A histidine on one helix of this target is where the question of binding begins: its aromatic ring can be packed against, its polar edge can form hydrogen bonds, and acidic side chains lie close by. The target is CRISPR-associated endoribonuclease Cas2 2, and the binder is a nanobody. Structures and outcomes alike are computed here, never measured.

The target's sequence: MVRLVITYDIRKDKIRNKLFRLLERYGAWKQYSVFELEINPVHKVELFHSIADLIEDTDRVRIYDLCERCQGKITELGEVSPDKMQVVI
The starting nanobody: QVQLVESGGGLVQPGGSLRLSCAASGFTLDSYRTAWFRQAPGKEREGVSWLLKRNSFSTYVDSVKDRFTISRHNANNTVYLQMNMLKPEDTAIYYCAAVPRSITSPLAPSYQYWGQGTQVTVSS

Folding the sequences together gives this model.
């Protein structure tokens, strides 16, 4: 399992909404345009295929792998983000 | 007939470079996901690199990240794997593979079209 932080800047509202729904299936919304996921390497490549299919060349998606040590050093200020969002199908 | 043909394999010293080519015939790769796989002696075939979107996005298994680059040249319907800083553990048969874009699984069993393979040997 790896931990990812996914941030994005998507121009078109329709694409941004589709990306939001995709990321909800994999992890937790943290704040506007930021998700955190725990994902195995196979599902990581699947997710990357799905993201690439949705976005346009001018859109921006940045993805950070958090090492295990770095995960314990996250600080939140202000309103605390949700730990997990899950859509039951 | 749909075919994928790999070329560019060979014997190279550690630290060397090779460029593998995968020429597609009988179809265009526009509607397909393409990837490189490798199989070392006595091991299962493993994914190496995936072209996520035509020439724009790619991803790699961690062991080759920053050393290998997958690319596609539309004019000749060919996918390449540039391999730099080669190590003995990169020794394997390398396969080019393709699957329709509707399939997102990165695992070898999901891929429908395969080349014959090209041997890469990294040895002193």
């Amino acid at each position: 399992m790896v931990r990812l932080v996914i941030t994005y800047d998507i121009r078109k509202d329709k694409i941004r909404n589709k990306l939001f729904r995709l990321l909800e299936r994999y992890g937790a919304w943290k704040q506007y345009s930021v998700f955190e996921l725990e994902i195995n390497p196979v599902h990581k490549v699947e997710l990357f295929h799905s993201i690439a299919d949705l976005i346009e060349d001018t859109d921006r998606v940045r993805i950070y792998d958090l090492c295990e040590r770095c995960q314990g050093k996250i600080t939140e200020l202000g309103e605390v983000s949700p730990d997990k969002m899950q859509v039951v199908i | 007939q749909v075919q994928l043909v790999e070329s560019g394999g060979g014997l190279v010293q550690p630290g060397g470079s090779l460029r593998l080519s995968c020429a597609a015939s009988g179809f265009t790769l526009d509607s397909y996901r393409t990837a490189w796989f490798r199989q070392a002696p006595g091991k299962e075939r493993e994914g190496v690199s995936w072209l996520l979107k035509r020439n724009s996005f790619s991803t790699y298994v961690d062991s080759v990240k920053d050393r290998f680059t997958i690319s596609r040249h539309n004019a000749n319907n060919t996918v390449y794997l540039q391999m730099n800083m080669l190590k003995p553990e990169d020794t394997a048969i390398y396969y080019c593979a393709a699957v329709p874009r509707s399939i997102t699984s990165p695992l070898a069993p999901s891929y429908q079209y395969w080349g014959q393979g090209t041997q890469v040997t990294v040895s002193s």

Residues are numbered sequentially along each chain, so nanobody positions may differ from the usual antibody schemes. The histidine is the target's His49. In the starting model the binder's Arg33, Trp50, Leu52 and Thr104 all reach it. Around it lie the target's Val42, Val45 and Phe48, which are greasy, and Glu46, Asp53 and Asp57, which are negative. Arg33 and Arg101 of the binder pair with Asp53, Lys53 pairs with Asp57, and Phe57 packs against Ala52 and Ile55. What would make this fit better?

Start with R33N + W50F + L107F. In the binder's first loop, Arg33 forms a hydrogen bond to His49 and a salt bridge to Asp53; in the second, Trp50 packs on Val45 and His49; in the third, Leu107 rests on Val42. Can smaller or differently shaped side chains do these jobs? Predicted affinity is lower, and the starting design stays the running best. The model settles on no dependable docking, so the new contacts cannot be read. One plausible factor is that asparagine has no charge to offer Asp53.

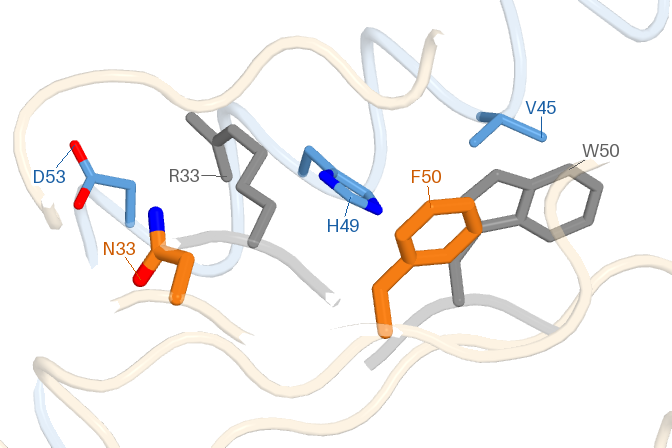
Close-up of W50F and R33N, with the old side chains gray, the new ones orange, and the target's Val45, His49 and Asp53 blue. Each close-up shows one of several predicted models, with close polar atoms joined by dashes; the text goes by what most predictions agree on, which may be fewer bonds.

What about F57L + R101Q + T104W? Phe57 of the second loop covers the target's Ala52 and Ile55, while in the third loop Arg101 pairs with Asp53 and Thr104 packs on His49. Does a large ring over the histidine repay the changes around it? Computed binding goes down, and nothing is carried forward. Again the pose is too uncertain to interpret. Leucine's lack of an aromatic ring may count against it at position 57, but three substitutions moved together.

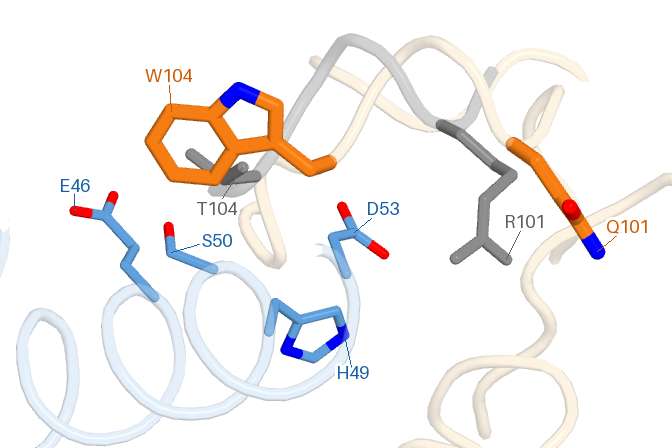
Close-up of T104W and R101Q, with the target's Glu46, His49, Ser50 and Asp53.

Now take R33K + F57W + R101E, which touches the same three jobs: Arg33 on His49 and Asp53, Phe57 on Ala52 and Ile55, Arg101 on Asp53. One substitution keeps a positive charge, one enlarges a ring, and one reverses a charge beside an acid. Where does the sum land? The modelled interface improves, and this variant becomes the running best. Lys33 keeps the salt bridge to Asp53, Trp57 packs where Phe57 did, and Glu101 only grazes Asp53. Elsewhere, the binder's Asp62 now pairs with the target's Lys44, and Thr104 gains a hydrogen bond to Asp53. Those added polar contacts probably help, though no single substitution can claim the result.

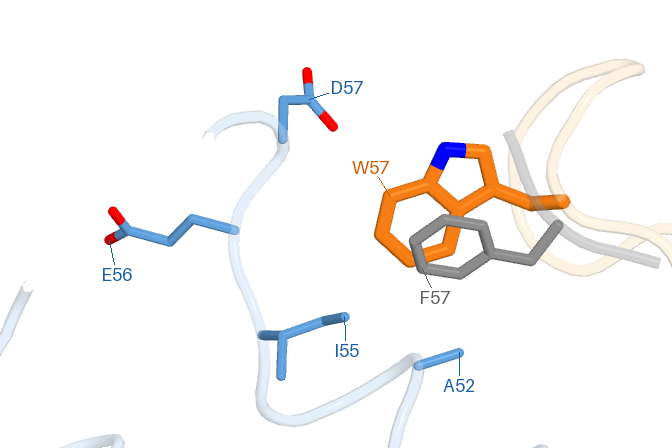
Close-up of F57W, with the target's Ala52, Ile55, Glu56 and Asp57.

Would arginine serve better than the new lysine? K33R + W50Y + P106D asks that alongside two other questions. Lys33 holds Asp53, Trp50 packs on Val45 and His49, and Pro106, in the third loop, sits against Val45, Glu46 and His49. Predicted affinity falls sharply, so the running best stands. No reliable pose emerges. A likely contributor is the new aspartate, which would put a negative charge near the target's Glu46.

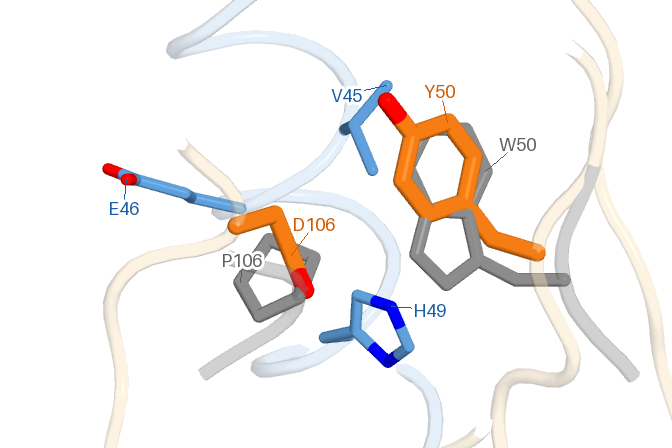
Close-up of P106D and W50Y, with the target's Val45, Glu46 and His49.

Consider T34P + T104V + L107Y. Thr34 in the first loop has no steady contact with the target; Thr104 packs on His49 and Asp53 and hydrogen-bonds to Asp53; Leu107 only brushes Val42 and Glu46. Does a tyrosine at the edge outweigh a lost hydroxyl near the center? Predicted affinity is essentially unchanged, and the running best is kept. Tyr107 packs on Val42 and Glu46 and hydrogen-bonds to Glu46, while Val104 keeps the packing without the hydrogen bond, and Lys33 loses its salt bridge. Gains and losses may simply cancel.

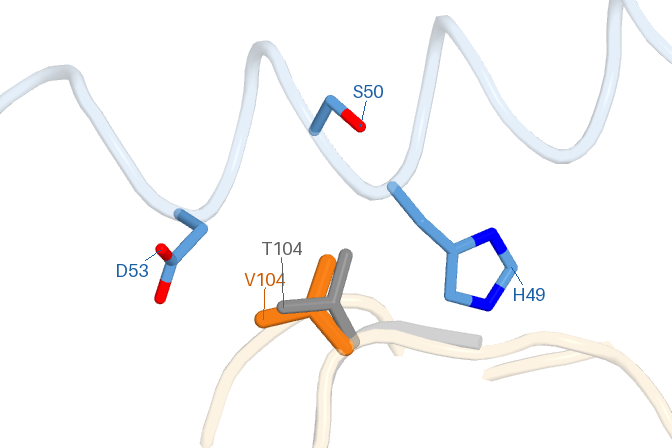
Close-up of T104V, with the target's His49, Ser50 and Asp53.

What if the same region becomes more polar, with W50F + T104N + P106S? Trp50 and Pro106 both pack on Val45 and His49, Pro106 also meets Glu46, and Thr104 is bonded to Asp53. Here the predicted loss is large, and the running best is untouched. The docking is not modelled with confidence. Serine probably offers Val45 too little nonpolar surface, though its two companions could be equally to blame.

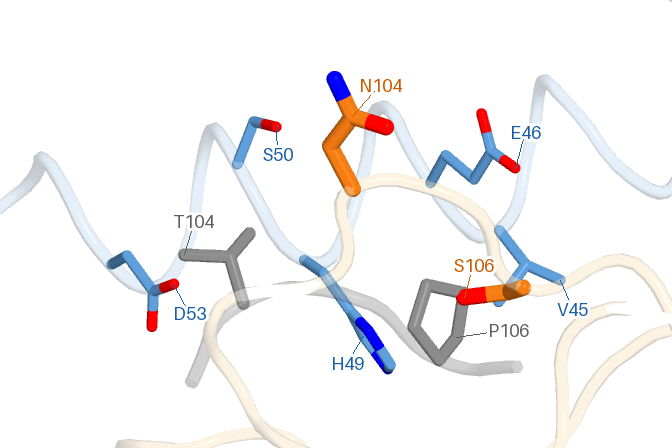
Close-up of P106S and T104N, with the target's Val45, Glu46, His49, Ser50 and Asp53.

R54D + S58A + P100D works mostly at the margins. Arg54, in the second loop, lightly touches the target's Asp57; Ser58 and Pro100 have no steady contact at all. How much can such quiet positions matter? Computed binding goes down, and the variant is set aside. Asp54 now sits close to Asp57 with the same negative charge, and repulsion is the likeliest reason. Positions 58 and 100 still touch nothing steadily.

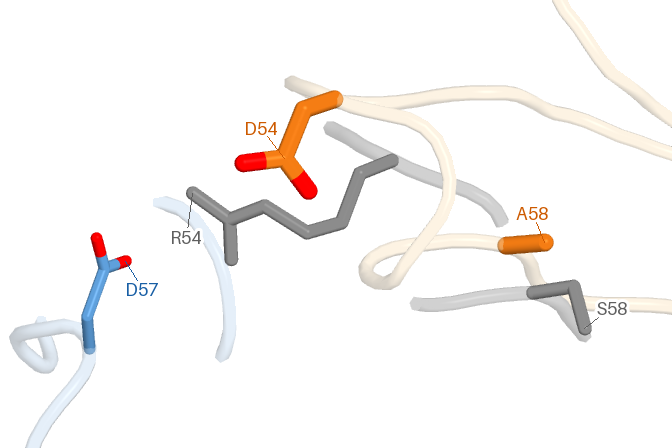
Close-up of R54D and S58A, with the target's Asp57.

Can a leucine be swapped for its own isomer? L52I + P106W + Y111H tries it in the second loop, where Leu52 packs on His49 and Ala52, together with two changes in the third loop: Pro106 on Val45, Glu46 and His49, and Tyr111, which just reaches His49. The modelled interface deteriorates badly, and the running best remains. With no trustworthy pose, the contacts explain little. Tryptophan's bulk where a compact proline fitted is one possible cause.

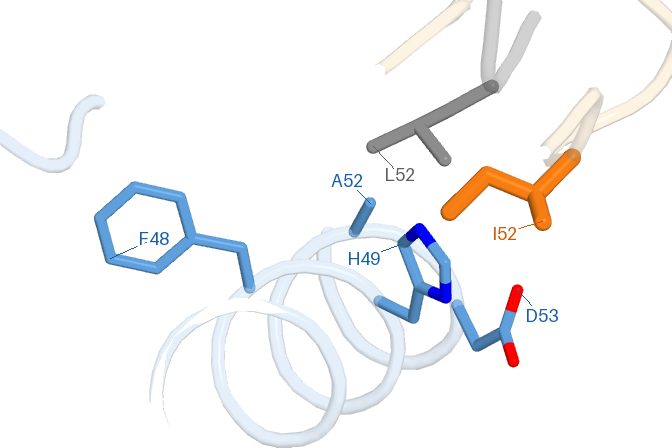
Close-up of L52I, with the target's Phe48, His49, Ala52 and Asp53.

Is the tryptophan at 57 needed, or would phenylalanine do? R54S + W57F + E101R puts that question while Arg54 lightly touches Asp57, Trp57 covers Ala52 and Ile55, and Glu101 grazes Asp53. Predicted affinity holds level, so the running best is retained. Phe57 packs on Ala52, Ile55 and Asp57, Ser54 hydrogen-bonds to Asp57, and Arg101 finds no steady partner. Thr104 loses its contacts with His49 and Asp53. The new contacts around Asp57 may offset that loss.

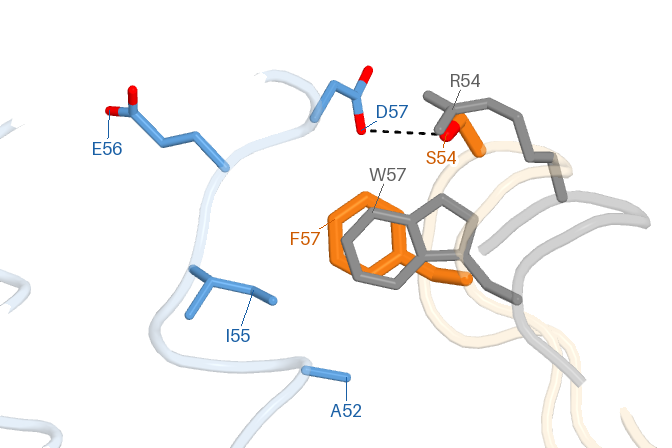
Close-up of W57F and R54S, with the target's Ala52, Ile55, Glu56 and Asp57.

Two light contacts in the third loop come next, with L107V + Y111L. Leu107 brushes Val42 and Glu46, and Tyr111 brushes His49. Do such slight touches tolerate trimming? Predicted affinity is lower, and neither substitution is kept. Val107 touches the target as lightly as before, and Leu111 has no steady contact. Lys33 now packs on His49, but Thr104 drops its packing there and its hydrogen bond to Asp53. That lost bond may contribute; the contacts do not show which substitution is responsible.

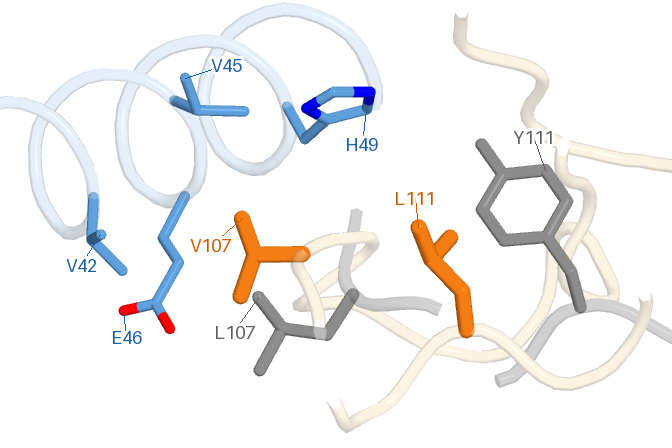
Close-up of L107V and Y111L, with the target's Val42, Val45, Glu46 and His49.

Suppose the second loop turns more polar and the third more greasy: L52T + R54N + T104I. Leu52 packs on His49 and Ala52, Arg54 lightly touches Asp57, and Thr104 packs on His49 and bonds to Asp53. Which way does the balance tip? Predicted affinity falls a long way, and the running best holds its place. There is no dependable pose to inspect. Isoleucine cannot make a side-chain hydrogen bond to Asp53, which may be part of the cost.

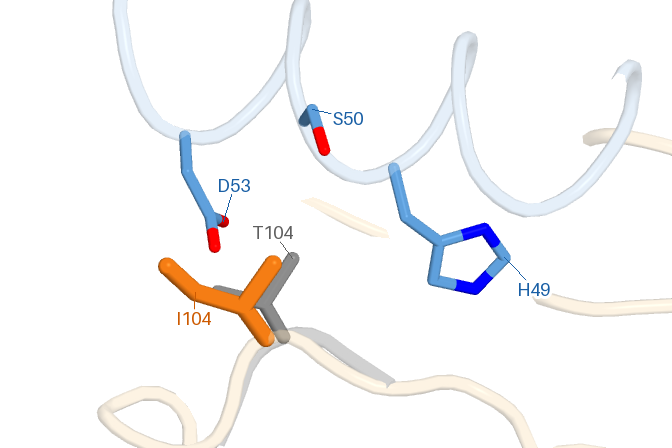
Close-up of T104I, the variant laid onto the earlier design's pose, with the target's His49, Ser50 and Asp53.

A narrower test is E101R + P106W. Glu101 merely grazes Asp53, while Pro106 packs on Val45, Glu46 and His49. Can tryptophan cover that patch more fully? Computed binding goes down steeply, and the running best does not change. The pose is again unreliable. Since E101R was also part of a variant that held level, suspicion falls on P106W, whose bulk may not fit, but this pair does not prove it.

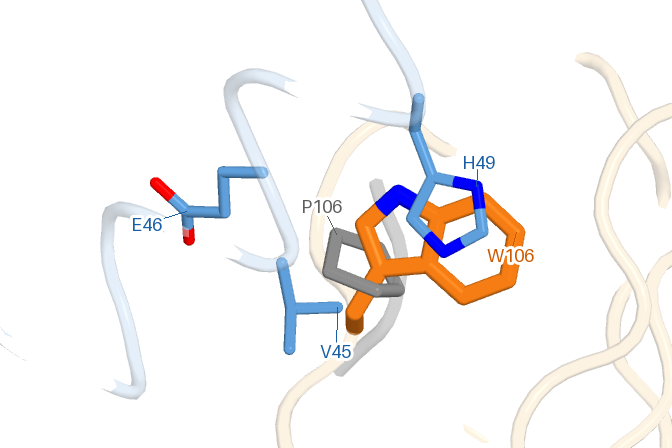
Close-up of P106W, with the target's Val45, Glu46 and His49.

If tryptophan is one way to put a ring at 106, is tyrosine another? T59V + T104N + P106Y tries it. Thr59, in the second loop, just touches Phe48 and His49; Thr104 holds His49 and Asp53; Pro106 sits on Val45, Glu46 and His49. The result is a heavy predicted loss, and all three substitutions are dropped. No clear docking survives. Tyrosine, too, is much larger than proline, which may matter, but asparagine at 104 is an equal suspect.

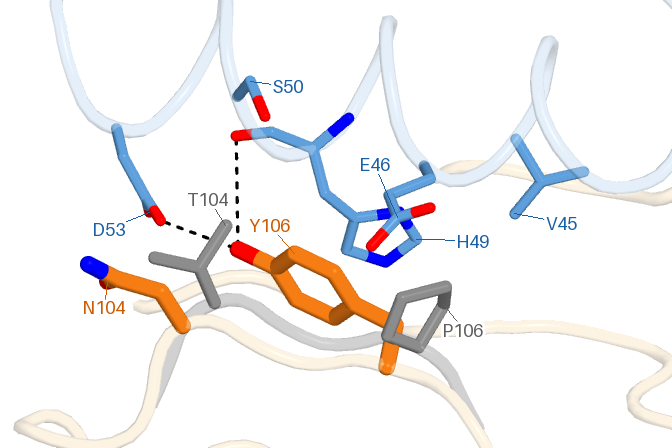
Close-up of P106Y and T104N, with the target's Val45, Glu46, His49, Ser50 and Asp53.

How much rests on one lysine? In K53A + T104V, Lys53 of the second loop starts with a side-chain hydrogen bond to the backbone of the target's Ala52 and Ile55, and Thr104 with its bond to Asp53. The modelled interface deteriorates, and the running best stays. Ala53 touches nothing steadily, Val104 packs only on His49, and the whole pose shifts. Lys33 trades its salt bridge for contacts with His49, while Arg54 hydrogen-bonds to the backbone of Asp53. The likely reason is that both substitutions remove polar groups that had partners.

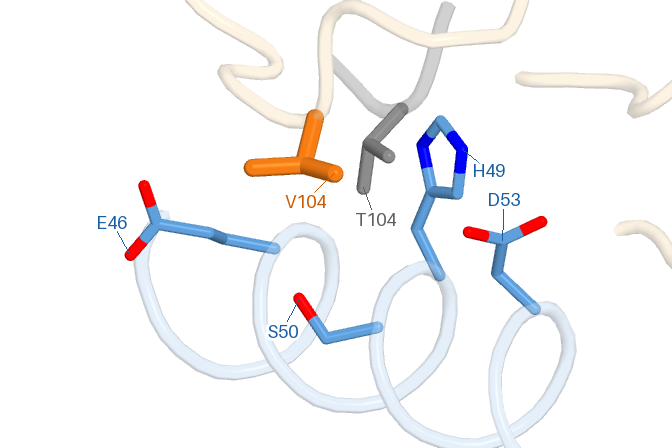
Close-up of T104V, with the target's Glu46, His49, Ser50 and Asp53.

Now T59V + L107H. Thr59 barely reaches Phe48 and His49, and Leu107 barely reaches Val42 and Glu46. Is it wise to make one position greasier and the other more polar? Predicted affinity rises, and both substitutions are carried forward in a new running best. Val59 packs on Phe48 and His49, and His107 packs on Glu46 and hydrogen-bonds to it. Each side chain now seems to match its neighbor, nonpolar beside Phe48 and polar beside Glu46, though the two are not tested apart.

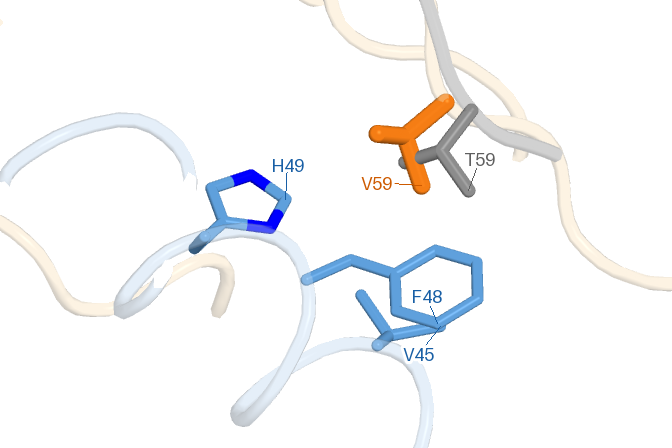
Close-up of T59V, with the target's Val45, Phe48 and His49.

In this running best Lys53 has no steady contact, Arg54 forms a salt bridge to Asp57, and Glu101 grazes Asp53. What does K53R + R54P + E101R do? Predicted affinity stays about where it was, and the running best is kept. Arg53 hydrogen-bonds to the backbone of Ala52 and Ile55 and pairs with Asp57; Pro54 touches nothing steadily, and Arg101 still only grazes Asp53. One charged contact with Asp57 may simply have replaced another.

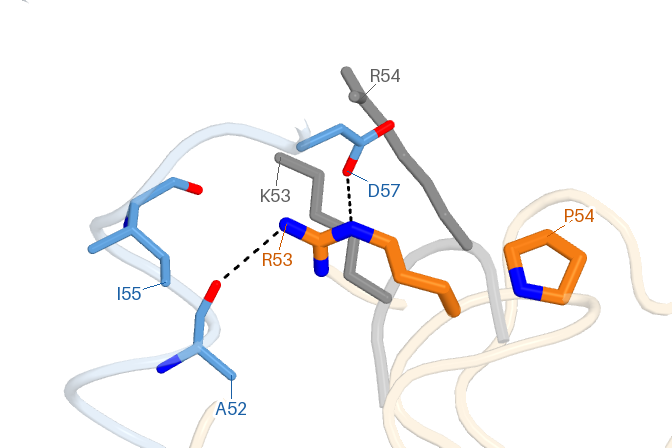
Close-up of K53R and R54P, with the target's Ala52, Ile55 and Asp57.

And if Arg54 is left alone? K53R + E101R + S110A keeps it, and changes Ser110 of the third loop, which has no steady contact, instead. Lys53 is still unengaged and Glu101 still grazes Asp53. This time there is a predicted gain, and the variant becomes the running best. Arg53 again reaches the backbone of Ala52 and Ile55 and pairs with Asp57, while Arg101 remains marginal and Ala110 touches nothing. Having positive charges at both 53 and 54 near Asp57 probably helps, but a share for S110A cannot be excluded.

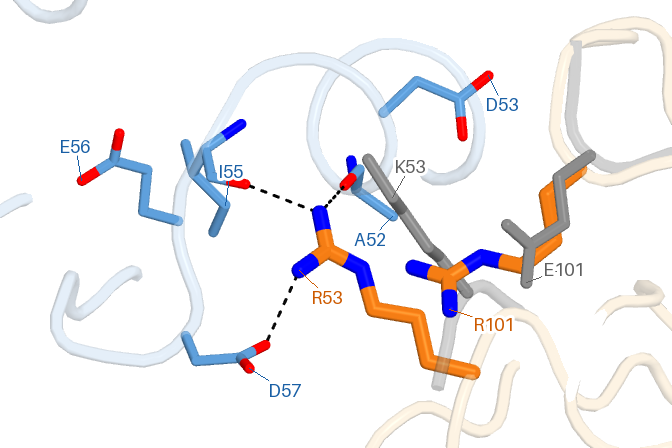
Close-up of K53R and E101R, with the target's Ala52, Asp53, Ile55, Glu56 and Asp57.

Finally for the rings and the hydroxyl, W57F + I103T + T104V. Trp57 now packs on Ala52, Ile55, Glu56 and Asp57; Ile103, in the third loop, grazes Asp53; Thr104 packs on His49, Ser50 and Asp53 and bonds to Asp53. Can slimmer side chains keep hold? Predicted affinity falls, and the running best stands. Phe57 loses Glu56, Thr103 grazes Asp53 as before, and Val104 barely touches its old partners. Losing the hydrogen bond to Asp53 is a likely part of the cost.

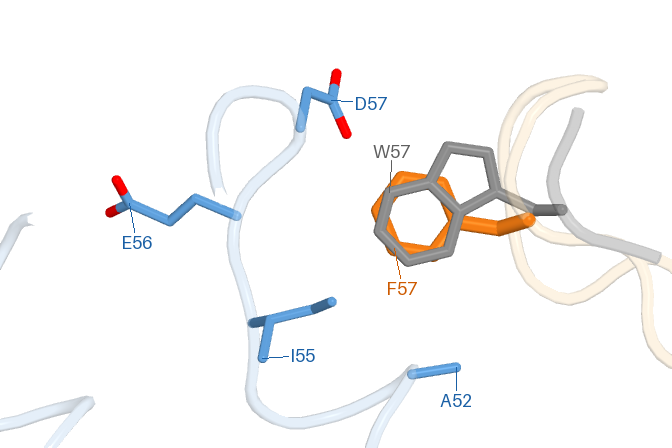
Close-up of W57F, with the target's Ala52, Ile55, Glu56 and Asp57.

The overall best is therefore the variant that brought in K53R + E101R + S110A. Against the starting design it carries R33K, K53R, F57W, T59V, L107H and S110A; position 101 is back to its original arginine. Its predicted affinity is far higher than the start's, and its modelled interface is held with moderate confidence.

The final design: QVQLVESGGGLVQPGGSLRLSCAASGFTLDSYKTAWFRQAPGKEREGVSWLLRRNSWSVYVDSVKDRFTISRHNANNTVYLQMNMLKPEDTAIYYCAAVPRSITSPHAPAYQYWGQGTQVTVSS

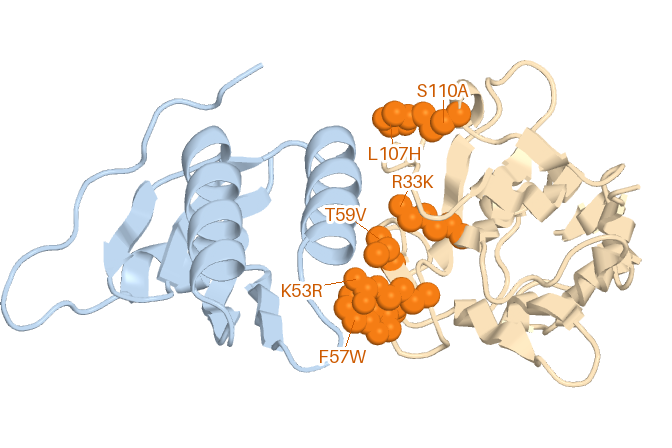
The whole final complex, with the target pale blue, the binder pale orange, and the side chains that differ from the start shown as orange spheres.

So what does this target want from a binder? The predictions favor a nonpolar, closely fitted center around His49. Trp50, Leu52 and Pro106 carry it, and every variant that replaces any of them scores lower in predicted affinity. Those changes always came in company, so the cost of each is uncertain; the case is strongest for Pro106, where aspartate, serine, tyrosine and tryptophan all accompany large losses. Valine at 59 suits Phe48.

Around that center, the predictions favor positive charge facing the acids. Lysine or arginine at 33 can pair with Asp53, and arginines at 53 and 54 can pair with Asp57. Aspartate at 54 is best avoided, while serine or proline there appears in variants that hold level. Threonine at 104 can both pack on His49 and bond to Asp53; valine gives up the bond, with results from level to lower. At 107, a polar side chain that can bond to Glu46 looks useful: histidine comes with a gain and tyrosine with no change, while phenylalanine and valine come with losses.

At 57, favor a broad aromatic side chain over Ala52 and Ile55. Tryptophan is in the best design, phenylalanine may come close, and leucine appears only in a losing variant. Position 101 teaches less: both glutamate and arginine occur in improved designs, so its light contact with Asp53 is a poor place to look for large gains.